The binder covered a two-part surface on EspC, an excreted virulence factor from Nocardiaceae: the last helix with the acidic tail that follows it, and a neighbouring patch of helix and loop from earlier in the chain.

Target sequence: MSETTVKALPVLQAAGSAEDLANAAALRDQTPHAYEITEPAEANAVRALNVAGPFADYMRLVGDSDEDLHVGMYDLLADLRHLSDAVGVDWHDADETAHQRYQEEVAGEL

Starting antibody Fv: VH: QVQLQESGPGLVKPSETLSLTCTVSGFTISNYNWHWVRQAPGKGLEWLGVILLDGSTLYNTPFTSRLTISVDTSKNQFSLKLSSVTAADTAVYYCARFGLQIVSHWGQGTLVTVSS VL: EIVLTQSPDFQSVTPKEKVTITCRASQSVRIYLHWYQQKPDQSPKLLIKHASILESGIPSRFSGSGSGTDFTLTINSLEAEDAATYYCQQSYETPRTFGQGTKLEIK

Structure prediction before any mutation:
Amino acid sequence: MSETTVKALPVLQAAGSAEDLANAAALRDQTPHAYEITEPAEANAVRALNVAGPFADYMRLVGDSDEDLHVGMYDLLADLRHLSDAVGVDWHDADETAHQRYQEEVAGEL
Amino acid sequence: QVQLQESGPGLVKPSETLSLTCTVSGFTISNYNWHWVRQAPGKGLEWLGVILLDGSTLYNTPFTSRLTISVDTSKNQFSLKLSSVTAADTAVYYCARFGLQIVSHWGQGTLVTVSS
Amino acid sequence: EIVLTQSPDFQSVTPKEKVTITCRASQSVRIYLHWYQQKPDQSPKLLIKHASILESGIPSRFSGSGSGTDFTLTINSLEAEDAATYYCQQSYETPRTFGQGTKLEIK
Repeated sequence: MSETTVKALPVLQAAGSAEDLANAAALRDQTPHAYEITEPAEANAVRALNVAGPFADYMRLVGDSDEDLHVGMYDLLADLRHLSDAVGVDWHDADETAHQRYQEEVAGEL
Repeated sequence: QVQLQESGPGLVKPSETLSLTCTVSGFTISNYNWHWVRQAPGKGLEWLGVILLDGSTLYNTPFTSRLTISVDTSKNQFSLKLSSVTAADTAVYYCARFGLQIVSHWGQGTLVTVSS
Repeated sequence: EIVLTQSPDFQSVTPKEKVTITCRASQSVRIYLHWYQQKPDQSPKLLIKHASILESGIPSRFSGSGSGTDFTLTINSLEAEDAATYYCQQSYETPRTFGQGTKLEIK
């Protein structure tokens, strides 16, 4: 029996569909907090698990269950812009801040 | 083995530009974000700014009009320029790679004195 | 900008004693609070990351606790080499900020 901690990154790299992401989302309860993980790529894969389930659910909701993940992704991004407009969040400011945080996470800074 | 080493003039005249270079060994500079921090004599640490992976920069608010951080990937170096200096800019300047998931590295620091 | 206020500014301490230093943030930084040690004429050295995680190579007499706005650095059984200035630092938002420092001296 393997003693290896289940890793998020290989599972997400193998995912090709909304169903694959829904199944991967179960790993969220089996992984350490991202800030406890020393390898940045795995830490960031664990961060990605936070959205894998909701993203798969979104794709099902809008009728994208049979689409590839690329289609689901740009549909979600378009809807997030509409939501930002509706609730009064400045999309440009939010996106710039998110990109800065992403770069810190990719560099293993956080 | 990773090392960060600051270099540049230790004395700068008021109103001129303070210019420092940090030489990085042991890492490819384009894979990380690079910070400058300073410490006036007898005072605390002050974060100046960072250059990010994509080449964009973030500067602490008091320095937005005077500070430039840049990278030269061919020399594995990054640099700081602070224009229009006064005696208040006298400090030890540190270059750093912050690493909370990875190992942090700081240069040894270099004192820059602003004086006539 | 998030202001970090340390207490005390200065403390004269006896070896073997327990020392507690606090850091209060002006708004929540969650767990993104870190502790540095700086000895005279040296660069800062990371002691504790993410409020409570001891950096590799740091003696176990150092510990950290807290989340949100109230954080504590503890040195159990102080040693002479621990005479230094200690800084908290937040990485929750830009600009990154440091506390004003706490200087420990040996009696």

All structures were computed, and every statement about binding came from a prediction of the interface, not from a measurement. Binder residues carry H: for the heavy chain or L: for the light chain, and target residues have no prefix. Numbering is sequential along each chain. The starting Fv served as the first working design, the best so far, on which each mutant was built.

The L:R96->S mutant was predicted to bind less strongly than the working design. In CDR-L3, L:R96 had formed salt bridges with E104 and E109 and rested against E109. With serine, the complex could not be placed reliably. A short, neutral side chain presumably could neither span the two carboxylates nor offset their charge, and the arginine stayed.

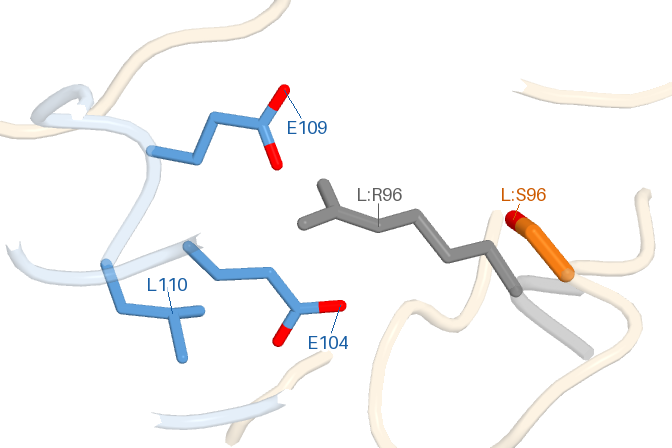
L:R96->S near E104, E109 and L110, with the old side chain gray, the new one orange and target residues blue. Each close-up shows one of several predicted models, with close polar atoms joined by dashes; some don't hold up in repeat predictions, and the text doesn't count them.

H:N31->G with H:Q101->H gave about as effective a predicted binder as the working design. In CDR-H1, asparagine and glycine alike only grazed A107. In CDR-H3, H:Q101 had hydrogen-bonded to the backbones of A34, I37 and G108. Histidine exchanged the A34 bond for one to the L110 backbone and added packing against Y35 and P40, but the bonds from H:I102 to G108 and L:H50 to L110 disappeared. Gains and losses may have cancelled, and neither substitution was kept.

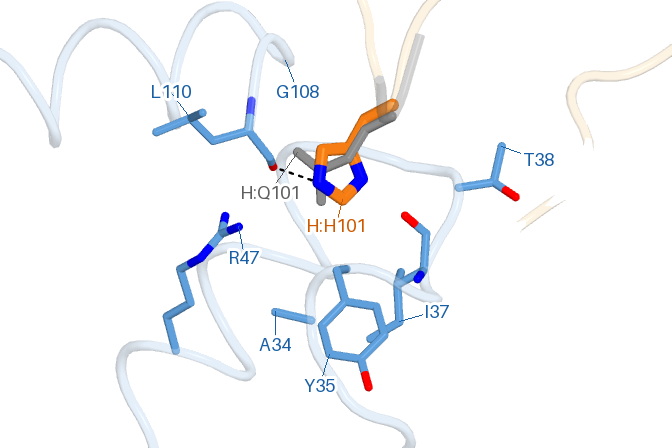
H:Q101->H among A34, Y35, I37, G108 and L110.

The H:N33->R mutant engaged the target far less strongly in the model than the working design did. This CDR-H1 asparagine had hydrogen-bonded to the Q103 backbone and to E109, linking helix and tail. No dependable pose emerged with arginine, which was discarded. Although a positive charge might suit the nearby glutamates, the long side chain probably lacked room.

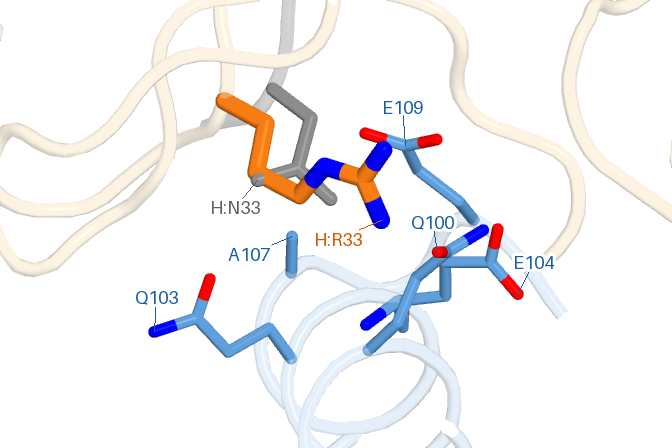
H:N33->R beside Q103, E104, A107 and E109.

Versus the working design, H:L53->R with H:F98->Y was predicted to bind worse. H:L53 in CDR-H2 had lain against V106 while its backbone bonded to Q103, and H:F98 in CDR-H3 had pressed on E109. The mutant's placement was too uncertain to read contacts from. Either a charge beside the nonpolar valine or an extra hydroxyl near E109 could have been responsible, and both were dropped.

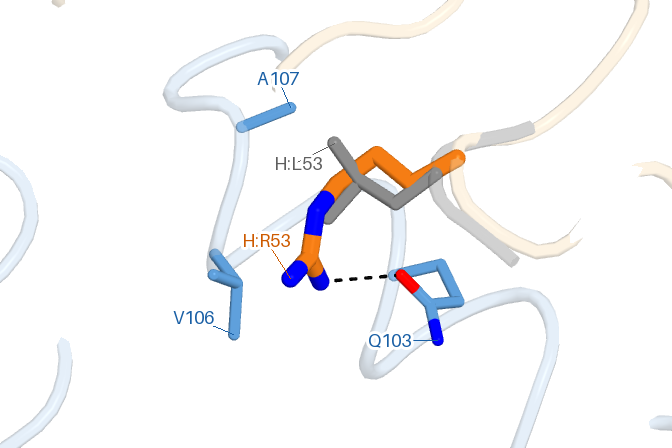
H:L53->R beside Q103, V106 and A107.

When H:G55->E and H:L100->V were assessed together, computed binding was stronger than for the working design. Position H:55 in CDR-H2 had no lasting contact with the target before or after. In CDR-H3, leucine had only brushed the tail, whereas valine packed against E109 and L110 and made a main-chain hydrogen bond with the G108 backbone. H:Q101 traded packing on L110 for T38, and L:H50 lost its bond to L110. The shorter, branched valine may have seated the loop closer to the tail, though its effect was not isolated. The pair became part of the working design.

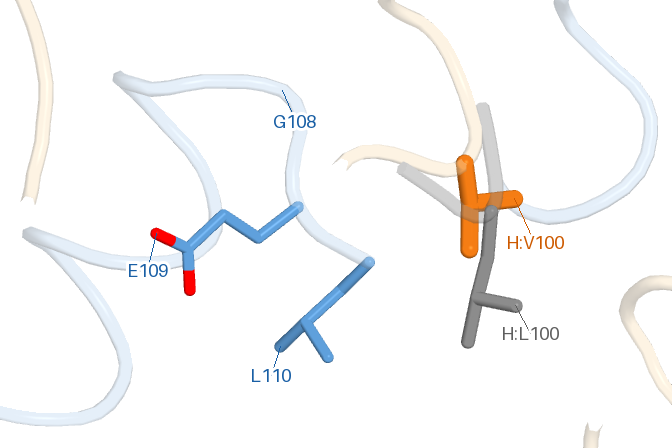
H:L100->V alongside G108, E109 and L110.

As a variant of this new working design, H:N33->R with H:S56->I was a far weaker predicted binder. H:N33 had been bonded to E109 and the Q103 backbone, while H:S56 in CDR-H2 scarcely reached Q103. No trustworthy arrangement of the complex was found. The arginine had already been very costly alone, so little could be learned about the isoleucine, and neither was retained.

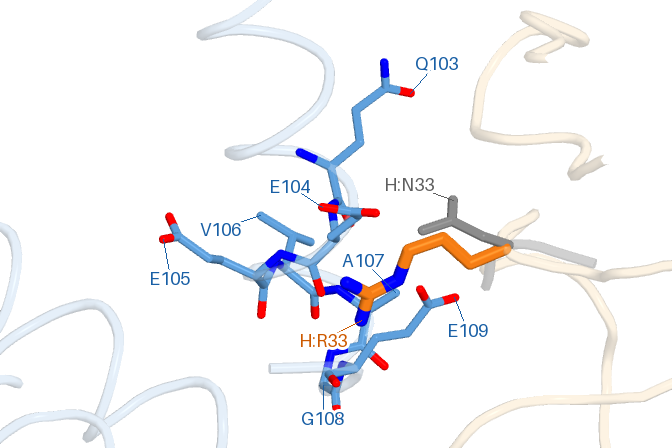
H:N33->R laid onto the earlier design's pose, with target residues Q103 through E109.

The mutant combining L:I31->P and L:T94->N was modelled to engage the target more strongly than the working design did. Proline in CDR-L1 lay against Y35, as isoleucine had. In CDR-L3, threonine had made no consistent contact, but asparagine hydrogen-bonded to E104. Meanwhile H:V100 lost its packing on L110, and L:R96 came close to the like-charged R101. An amide donating to a carboxylate was a plausible source of the gain, although proline might also have helped by stiffening its loop. Both were carried forward.

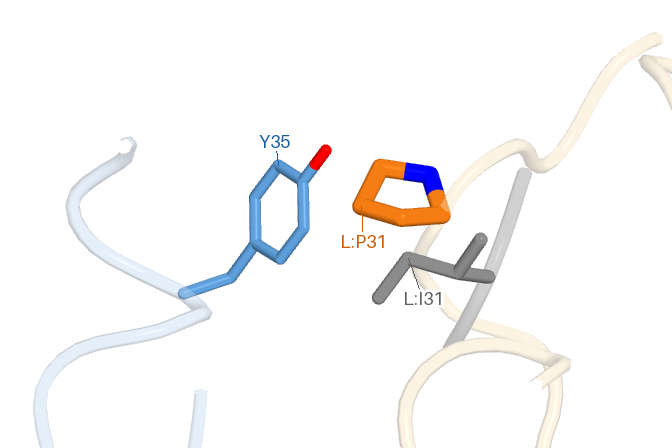
L:I31->P next to Y35.

Against the working design, H:H35->Y with H:Q101->Y bound far worse in the prediction. H:Y35 in CDR-H1 preserved the histidine's hydrogen bond to E109 and also packed against it. H:Y101 spread over I37, T38 and A43 and bonded to the L110 backbone, giving up the glutamine's bond to I37, while H:I102 stopped packing on G108. These contacts did not readily explain so large a drop, though two bulkier rings may have crowded the tail. The mutant was set aside.

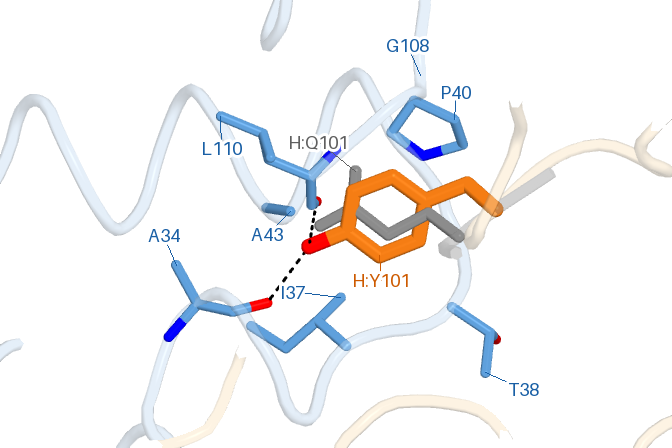
H:Q101->Y among A34, I37, T38, P40, A43, G108 and L110.

With H:L52->F alone, the Fv was expected to bind more strongly than the working design. The CDR-H2 leucine had covered Q100 and Q103, and phenylalanine extended that cover to E104. H:V100 regained L110 and L:R96 was no longer close to R101, although H:L58 lost its contact with Q100. A broad, flat ring seemed to suit the methylene groups of these long polar side chains on the helix. H:F52 entered the working design.

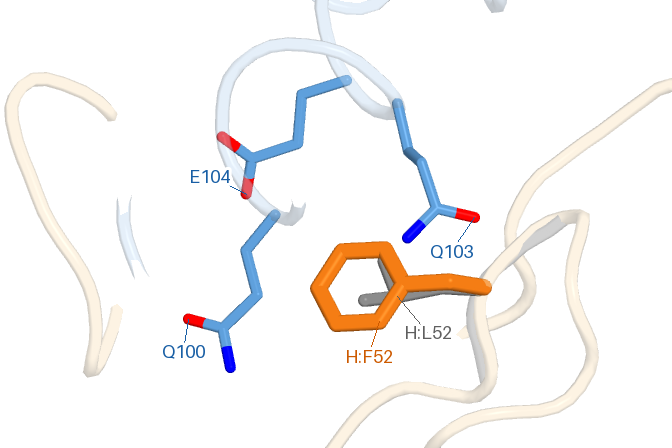
H:L52->F facing Q100, Q103 and E104.

H:F52->H with L:N94->Y made a much weaker predicted binder than the working design. Histidine still lay on Q100 and Q103 but no longer on E104, while L:Y94 kept a hydrogen bond to E104 and added packing there. The backbone bonds from H:L53 to Q103 and L:S91 to R101 were lost, though H:L58 returned to Q100 and H:Q101 bonded to A34. The smaller, more polar ring may have covered the helix poorly, or the tyrosine may have shifted it. Neither was adopted.

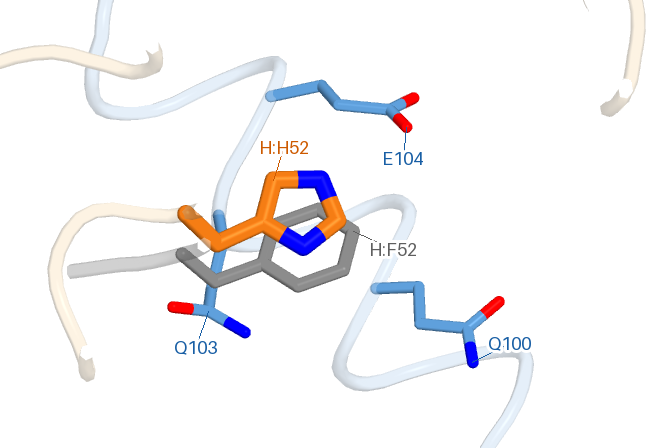
H:F52->H with Q100, Q103 and E104.

The H:F52->G mutant was computed to engage the target far less strongly than the working design did. Glycine hardly touched Q103 and gave up the packing on Q100 and E104. Its neighbours H:L53 and H:D54 also stopped packing on Q103, as did H:Q101 on P40. Added hydrogen bonds from H:S56 to Q103 and H:V100 to G108 did not compensate. This single substitution suggested that the ring both covered the helix and supported the surrounding loop, and phenylalanine remained.

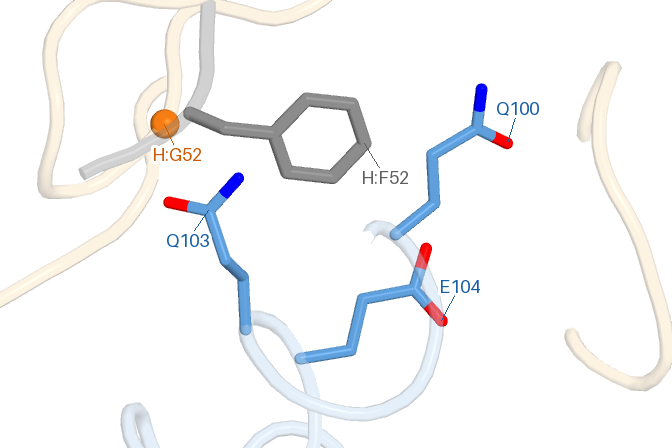
H:F52->G opposite Q100, Q103 and E104.

Compared with the working design, H:F98->R with H:Q101->S was predicted to bind far worse. Arginine lay against E109 as phenylalanine had, without forming a salt bridge. Serine only skimmed T38 and G108, losing the glutamine's bonds to the I37 and G108 backbones and its packing on P40, G108 and L110. H:V100 and H:I102 also lost packing on the tail, and H:D54 lost a bond to Q103. Serine was probably too short to join the two parts of the site, but arginine may have shared the cost. Both were rejected.

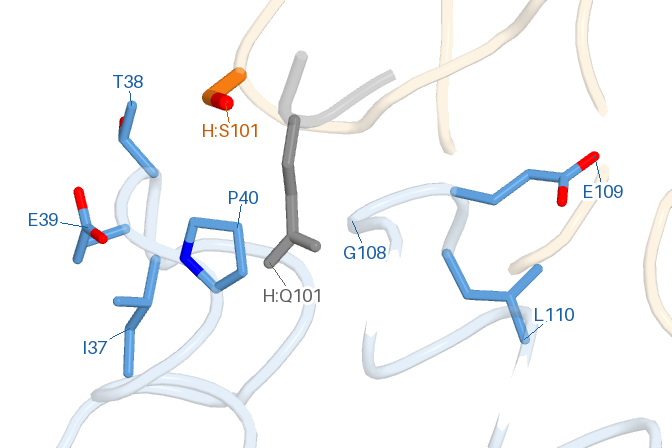
H:Q101->S near I37, T38, P40, G108 and L110.

For L:S91->R with L:N94->G, both in CDR-L3, modelled binding was weaker than for the working design. The serine's backbone bond to R101 gave way to a bond from arginine to the E109 backbone, and glycine lost the asparagine's bond to E104. L:Y92 gained packing on R101 and H:V100 a bond to G108, but Y35 lost its packing with L:P31 and its bond from L:H50. The light chain's hold may have loosened at both E104 and Y35, and the working design was left unchanged.

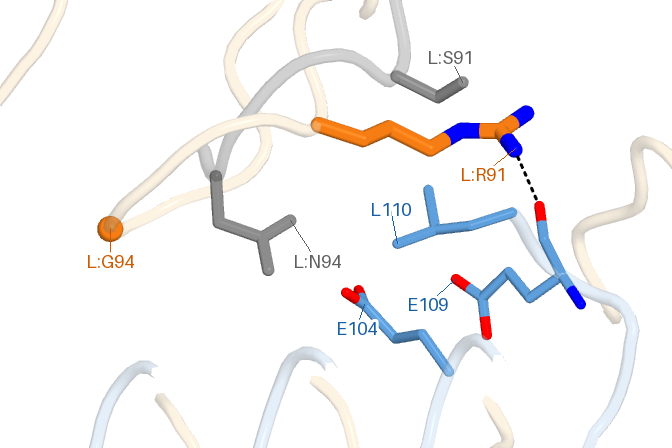
L:S91->R and L:N94->G with E104, E109 and L110.

H:N33->H combined with H:G99->Y was a far weaker binder than the working design in the prediction. H:N33 had bonded to E109 and the Q103 backbone, while H:G99 in CDR-H3 had lightly touched G108 and E109. The mutant yielded no convincing pose and was not kept. Both substitutions added bulk near E109, which fitted the idea of a cramped site without showing which mattered more.

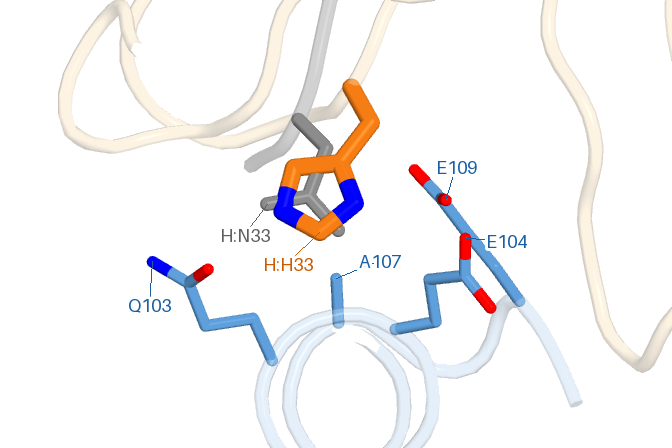
H:N33->H beside Q103, E104, A107 and E109.

The H:F52->Y mutant was predicted to engage the target about as strongly as the working design did. Tyrosine preserved the packing on Q100, Q103 and E104 and added a hydrogen bond to E104, while L:R96 again approached R101. The shared six-membered ring appeared to be what counted, with the new bond perhaps only repaying the cost of displacing water. Phenylalanine was retained.

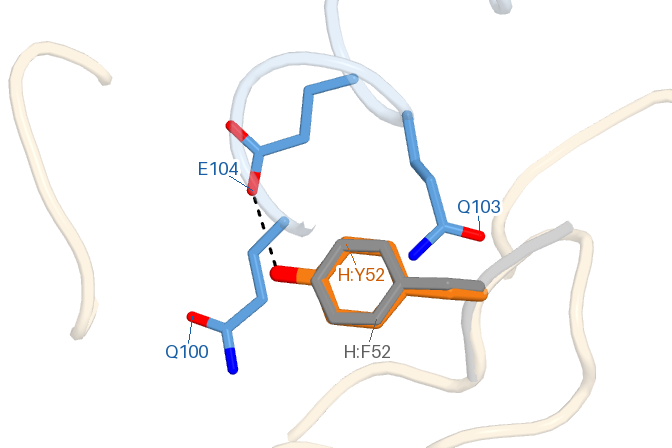
H:F52->Y facing Q100, Q103 and E104.

The best design overall carried H:L52->F, H:G55->E, H:L100->V, L:I31->P and L:T94->N. It was predicted to bind far better than the starting Fv, with moderate confidence in the modelled interface.

Final sequence: VH: QVQLQESGPGLVKPSETLSLTCTVSGFTISNYNWHWVRQAPGKGLEWLGVIFLDESTLYNTPFTSRLTISVDTSKNQFSLKLSSVTAADTAVYYCARFGVQIVSHWGQGTLVTVSS VL: EIVLTQSPDFQSVTPKEKVTITCRASQSVRPYLHWYQQKPDQSPKLLIKHASILESGIPSRFSGSGSGTDFTLTINSLEAEDAATYYCQQSYENPRTFGQGTKLEIK

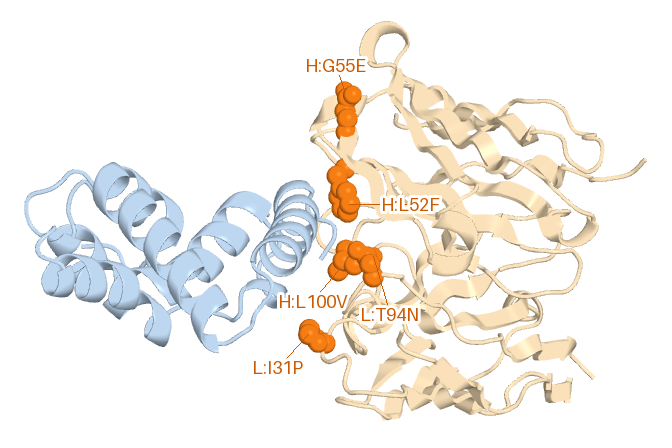
The whole final complex, with the target pale blue, the binder pale orange and side chains that differ from the start as orange spheres.

The predictions favored a binder that surrounded E104 and E109 with closely fitting partners: arginine at L:96 for salt bridges, compact hydrogen-bond donors at H:N33 and H:H35, and the ring of H:F98 against E109. Along the helix, they favored phenylalanine or tyrosine at H:52, with H:L53 and H:D54 holding Q103. At H:101, glutamine joined the tail to the I37 backbone, and histidine appeared to be tolerated. Valine at H:100 against the tail, asparagine at L:94 by E104 and proline at L:31 on Y35 all belonged to favored mutants, though each arrived in a pair. The clearest things to avoid were serine at L:96, glycine at H:52 and arginine at H:33. Paired substitutions also cautioned against shortening H:101 or enlarging the residues around E109. Although the site was acidic, no mutant that added an arginine improved predicted binding.